Mutating a nanobody against a response regulatory domain-containing protein

The target was a response regulatory domain-containing protein from unclassified Elusimicrobiota.

Target sequence: MGPDSKQILVIDDSALNRKYLEILLTNSGFRVHLAANGEEGLRKIETLHPDLVIMDVVMPNINGWEACRRIRAAIVNDSIPIVVITSKNTPQDMLQAFEVGANEFISKPIDESEMLAAVDRLLQRGEGSSVAQKA

Starting nanobody, numbered sequentially along the chain: DVQLVESGGGLVQPGGSLRLSCAASESSFLRFQIAWYRQGPGEQRELVAVIMASGKTVYADSVKGRFTISRDNAKNMVYLLMSNLRPEDTAVYYCNRRPPAPWGQGTQVTVSS

No binding was measured for this work; all structures and effects are computed predictions.

Variant 1. Mutating proline 99 to serine left predicted binding unchanged. Neither side chain at this CDR3 position held a steady contact with the target, so there was apparently little to gain or lose. The starting nanobody remained the current lead.

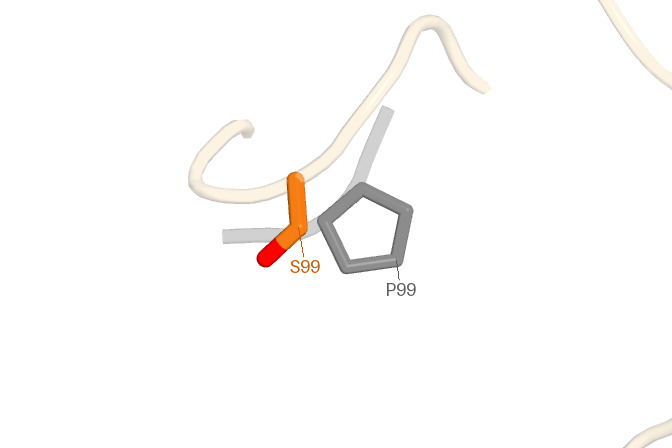
Proline 99 to serine, with old side chain gray, new orange and target residues blue, though none is close enough to appear here. In every panel, a dashed line is a polar contact in that particular model; some don't hold up in repeat predictions, and the text doesn't count them.

Variant 2. The alanine 53 to valine variant seemed, in the prediction, to bind less strongly than the current lead. In CDR2, alanine had grazed target Asn103, Glu104, Arg121 and Leu122. Valine packed against Arg121, but the nanobody shifted, perhaps to accommodate the branched side chain. The mutation was dropped.

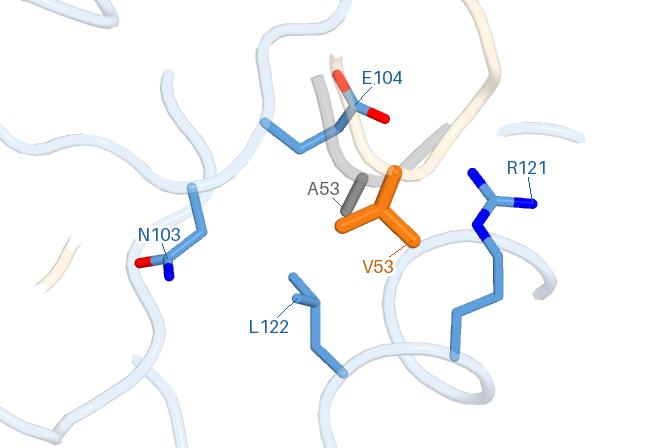
Alanine 53 to valine, with target Asn103, Glu104, Arg121 and Leu122.

Variant 3. With valine 58 changed to alanine, predicted binding held. Both CDR2 side chains rested on Pro91, Met94 and Leu95, a hydrophobic patch on a target helix. Binder Gln33, Val50 and Met52 picked up contacts, without net benefit, and valine stayed.

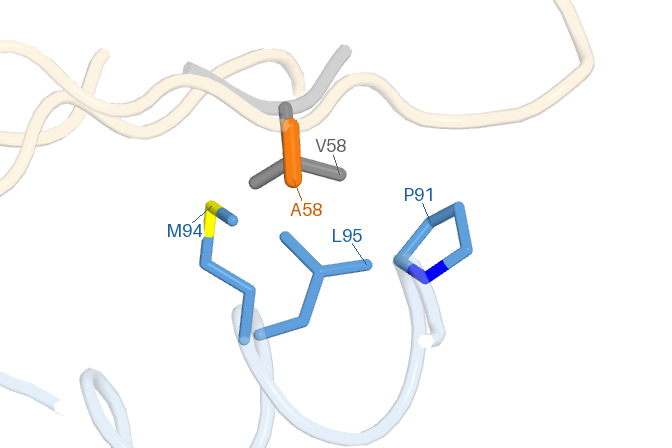
Valine 58 to alanine, with target Pro91, Met94 and Leu95.

Variant 4. Methionine 52 to phenylalanine made for a better predicted binder. This CDR2 methionine had packed only against target Glu104. As the nanobody shifted, the ring reached Met94, Ala97 and Phe98 on the target helix as well as Glu104 and Phe105 on a strand, probably burying more nonpolar surface. Binder Arg98 also gained a hydrogen bond to the target's Phe98 backbone. This became the current lead.

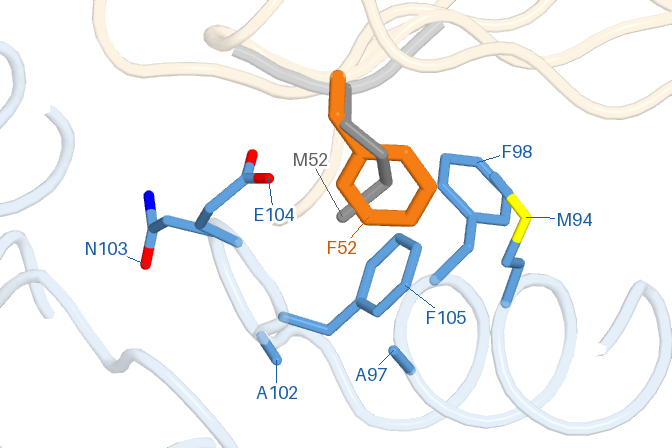
Methionine 52 to phenylalanine, with target Met94, Ala97, Phe98, Glu104 and Phe105.

Variant 5. The predicted effect of arginine 98 to isoleucine on affinity was detrimental. Isoleucine preserved this CDR3 residue's packing against target Phe98 but could not donate the hydrogen bond to its backbone, and binder Arg31 lost touch with target Leu122. A long polar side chain may suit this spot better, and arginine was retained.

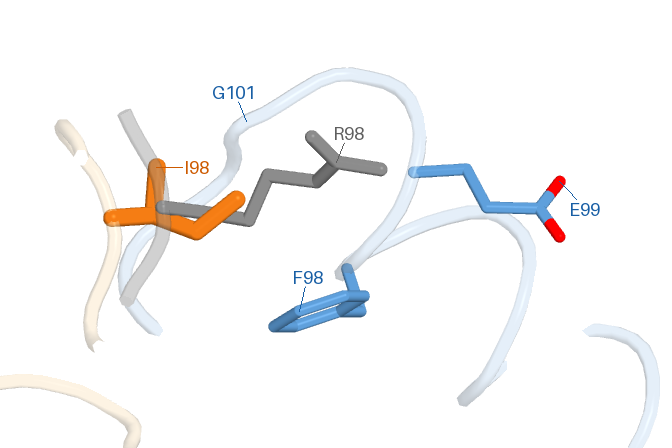
Arginine 98 to isoleucine, with target Phe98, Glu99 and Gly101.

Variant 6. Predicted binding after glutamine 33 to tyrosine was worse than that of the current lead. In CDR1, glutamine had packed against target Phe98 and hydrogen-bonded to the Ala102 backbone. Tyrosine did both and also pressed against the target loop from Gly101 to Asn103, while binder Arg31 left target Leu122. The ring may have crowded the loop, and it was not kept.

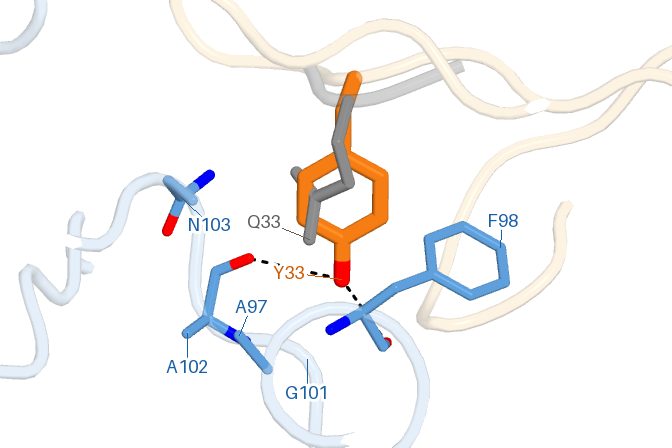
Glutamine 33 to tyrosine, with target Phe98, Gly101, Ala102 and Asn103.

Variant 7. Valine 50 to phenylalanine weakened predicted binding. The CDR2 ring added target Met94 and Leu95 to valine's contact with Phe98. However, binder Phe52 lost target Phe98, and binder Val58 lost Pro91 and Leu95. The larger residue seemed to compete with its neighbours for the same surface, so valine stayed.

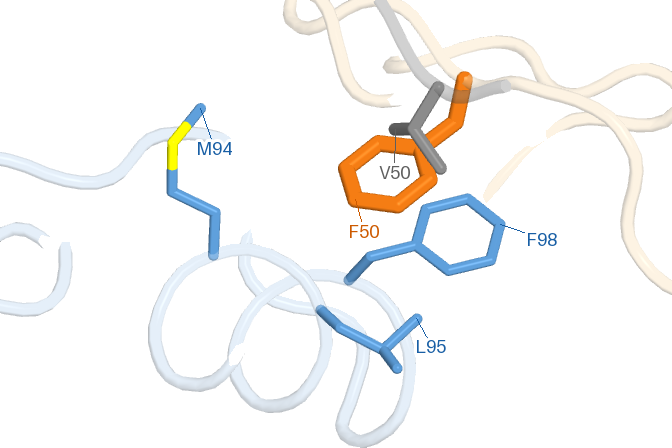
Valine 50 to phenylalanine, with target Met94, Leu95 and Phe98.

Variant 8. The alanine 53 to arginine variant appeared in the model to bind less strongly than the current lead. Where alanine had made only glancing contacts, arginine packed against target Arg121 and formed a salt bridge with Glu127. Binder Arg97 paired with target Asp78, but binder Arg98 lost its hydrogen bond and sat near target Arg72. Repulsion between arginines may have outweighed the new salt bridges, and the variant was set aside.

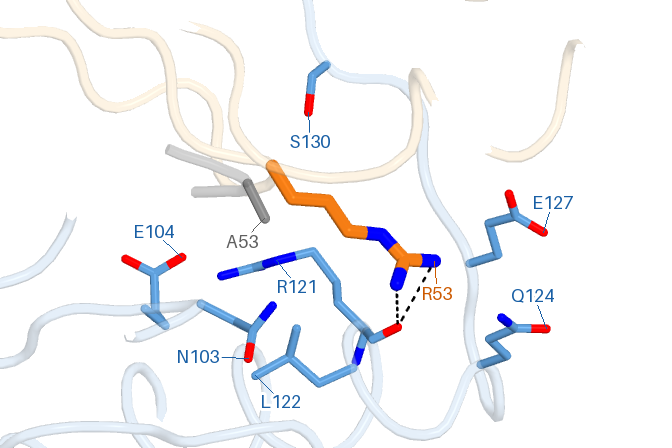
Alanine 53 to arginine, with target Glu104, Arg121 and Glu127.

Variant 9. For glutamine 33 to tryptophan, predicted binding worsened sharply. Tryptophan lay against target Ala97, Phe98 and Asn103 but lacked glutamine's hydrogen bond to the Ala102 backbone, and binder Arg98 lost its own backbone partner. Together with the tyrosine result, this suggested too little room for an aromatic ring. Glutamine was retained.

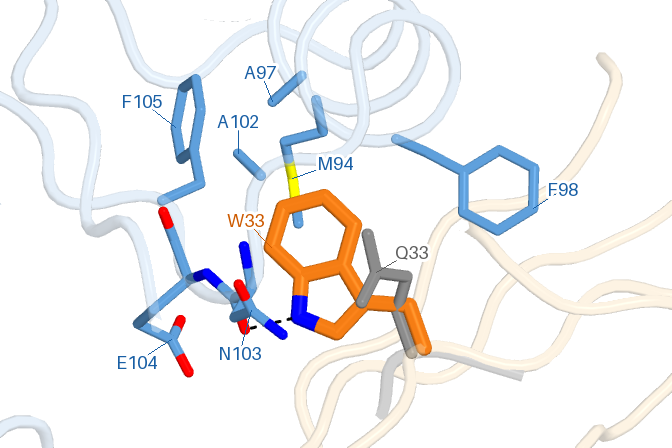
Glutamine 33 to tryptophan, with target Ala97, Phe98, Ala102 and Asn103.

Variant 10. Valine 58 to alanine, now alongside Phe52, made for a better predicted binder. Alanine still touched target Pro91, Met94 and Leu95. Binder Gln33 gained a hydrogen bond to target Asn103, and framework Leu47 reached target Leu95 and Glu99, although binder Lys56 lost packing and Arg98 its hydrogen bond. The mutation had been neutral with Met52, so the smaller side chain may have helped the Phe52 nanobody in particular to settle against the helix. This became the current lead.

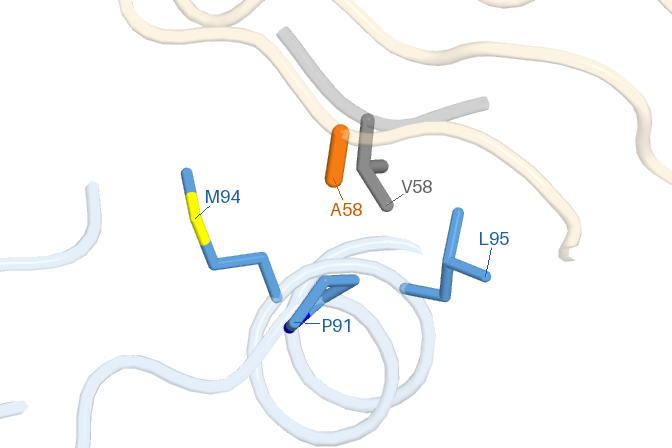
Valine 58 to alanine, with target Pro91, Met94 and Leu95.

Variant 11. The expected effect of phenylalanine 52 to threonine on affinity was strongly detrimental. Threonine hydrogen-bonded to target Glu104 and still touched Met94, but gave up Ala97, Phe98, Asn103 and Phe105. A polar bond apparently could not replace the ring's broad packing, and phenylalanine stayed.

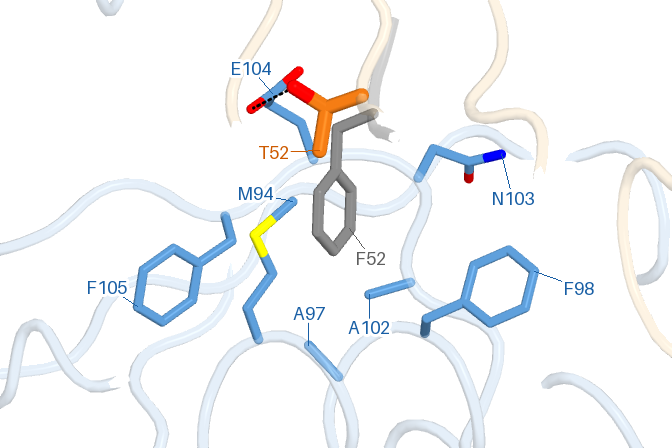
Phenylalanine 52 to threonine, with target Met94, Phe98, Glu104 and Phe105.

Variant 12. Predicted binding after arginine 97 to histidine was better than that of the current lead. In CDR3, arginine had only brushed target Asp78 and Phe98, and histidine only brushed Phe98. The gain was probably indirect: framework Tyr37 now hydrogen-bonded to target Glu99, and binder Pro99 packed against target Phe98. This variant took over as the current lead.

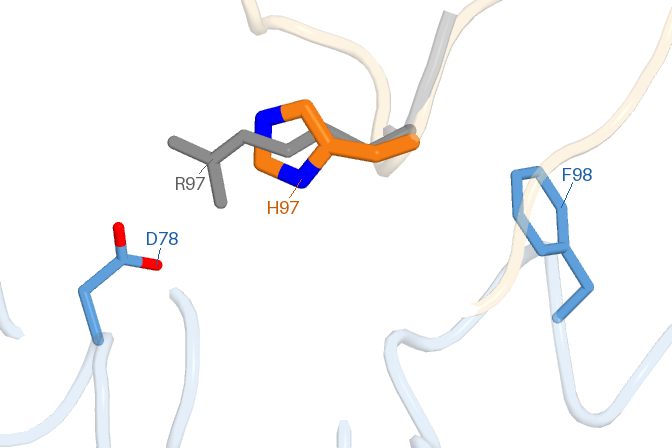
Arginine 97 to histidine, with target Asp78 and Phe98.

Variant 13. Alanine 53 to valine left predicted binding unchanged on this background. Valine again replaced alanine's light contacts with packing against target Arg121, but this time the nanobody did not shift. Extra bulk here seemed tolerable at best, and alanine was kept.

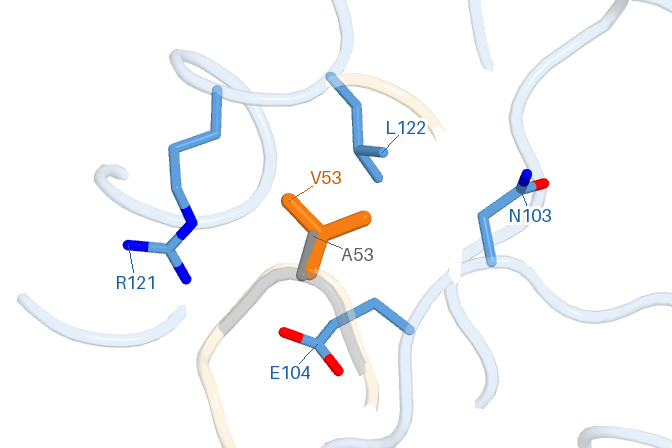
Alanine 53 to valine, with target Asn103, Glu104, Arg121 and Leu122.

Variant 14. The proline 99 to serine variant was predicted to bind about as strongly as the current lead. Serine merely grazed target Phe98, where proline now packed, and binder Arg98 lost a hydrogen bond to the target's Asp78 backbone. Neither contact appeared essential, and the current lead stood.

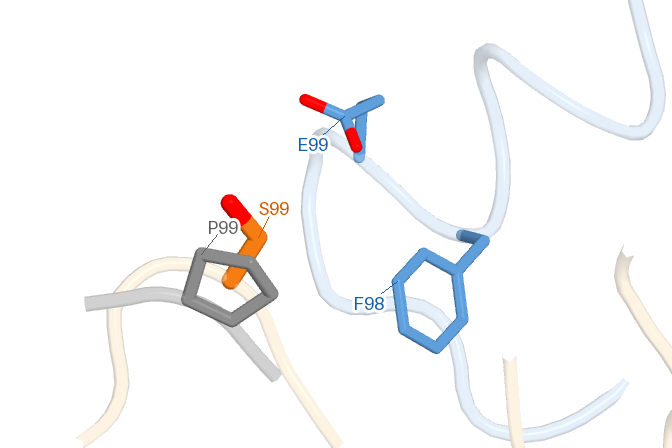
Proline 99 to serine, with target Phe98 and Glu99.

Variant 15. When phenylalanine 52 was reverted to methionine, predicted binding worsened greatly. Methionine retained target Met94, Asn103 and Glu104 but lost Phe98 and Phe105. Being hydrophobic was apparently not enough, and reaching both target rings seemed to matter. Phenylalanine remained.

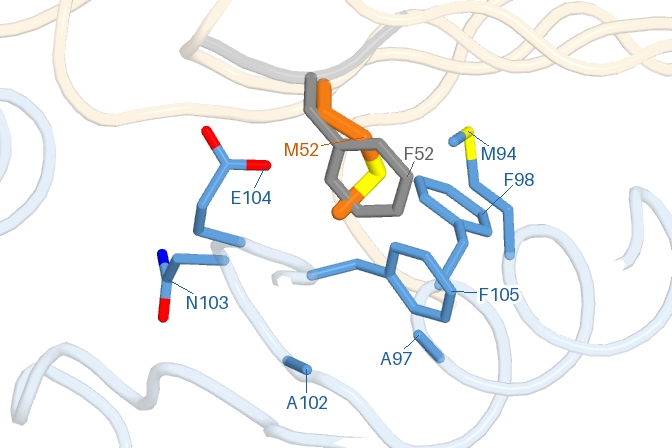
Phenylalanine 52 to methionine, with target Met94, Phe98, Glu104 and Phe105.

Variant 16. Arginine 31 to tryptophan made for an essentially unchanged binder in the prediction. This CDR1 arginine had hydrogen-bonded to the target's Ser79 backbone and touched Leu122, whereas tryptophan lay against Arg121 and Arg125. One set of contacts seemed to offset the other, and the mutation was not adopted.

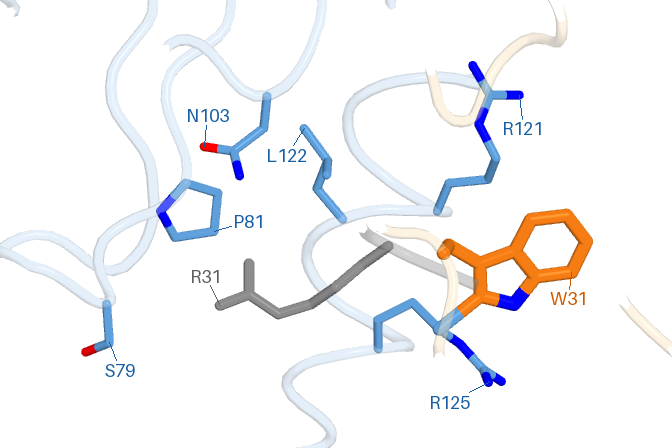
Arginine 31 to tryptophan, with target Ser79, Arg121, Leu122 and Arg125.

Variant 17. No effect on affinity was expected from serine 54 to isoleucine. The CDR2 backbone kept its hydrogen bond to target Glu104, while the hydroxyl's bond gave way to packing against Glu104, Ala118 and Arg121. Binder Ala53 gained backbone hydrogen bonds, and Ala58 lost target Pro91. These changes apparently balanced, and serine stayed.

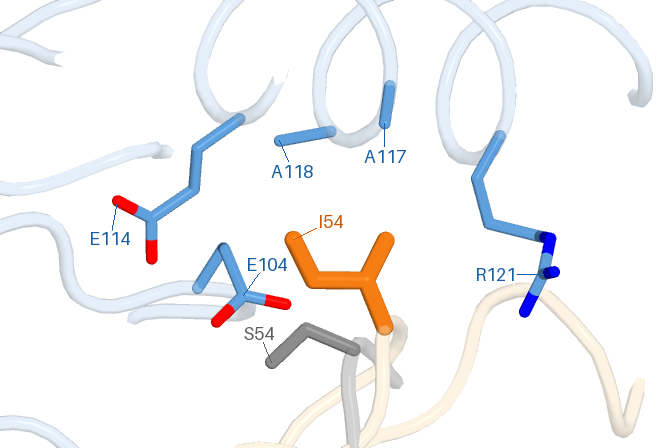
Serine 54 to isoleucine, with target Glu104, Ala118 and Arg121.

The best design combined methionine 52 to phenylalanine, valine 58 to alanine and arginine 97 to histidine. It was predicted to bind far better than the starting nanobody, with a confidently modelled interface.

Final sequence: DVQLVESGGGLVQPGGSLRLSCAASESSFLRFQIAWYRQGPGEQRELVAVIFASGKTAYADSVKGRFTISRDNAKNMVYLLMSNLRPEDTAVYYCNHRPPAPWGQGTQVTVSS

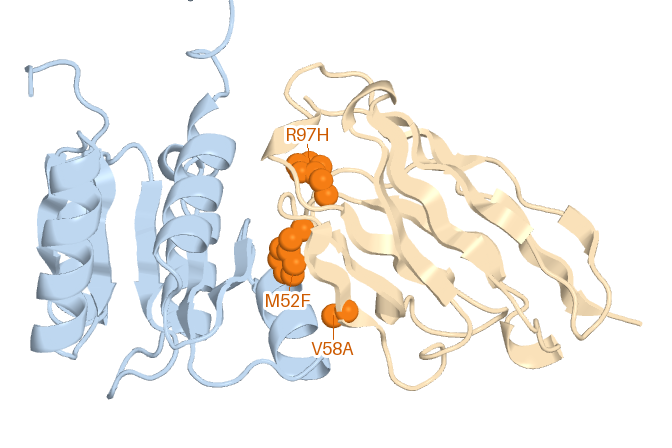
The final complex, with target pale blue, binder pale orange and side chains that differ from the start as orange spheres.

The predictions favored a binder that enclosed target Phe98 and covered the neighbouring Met94 and Leu95. Binder Gln33, Ala35, Tyr37, Leu47, Val50, Phe52 and Pro99 all met Phe98. The clearest preference was for phenylalanine at binder position 52, spanning the target's helix and strand. Alongside it, compact side chains did best: valine at 50, and alanine at 53 and 58.

Around this core, the modelled binder made polar contacts from Gln33 to target Asn103, Tyr37 to Glu99, Ser54 to Glu104, Lys56 to Glu114 and Arg98 to Asp78. Histidine was preferred to arginine at binder position 97, while positions 31, 54 and 99 tolerated the substitutions tried. The predictions argued against aromatic rings at 33 or 50, arginine at 53, isoleucine at 98 and, above all, giving up the ring at 52.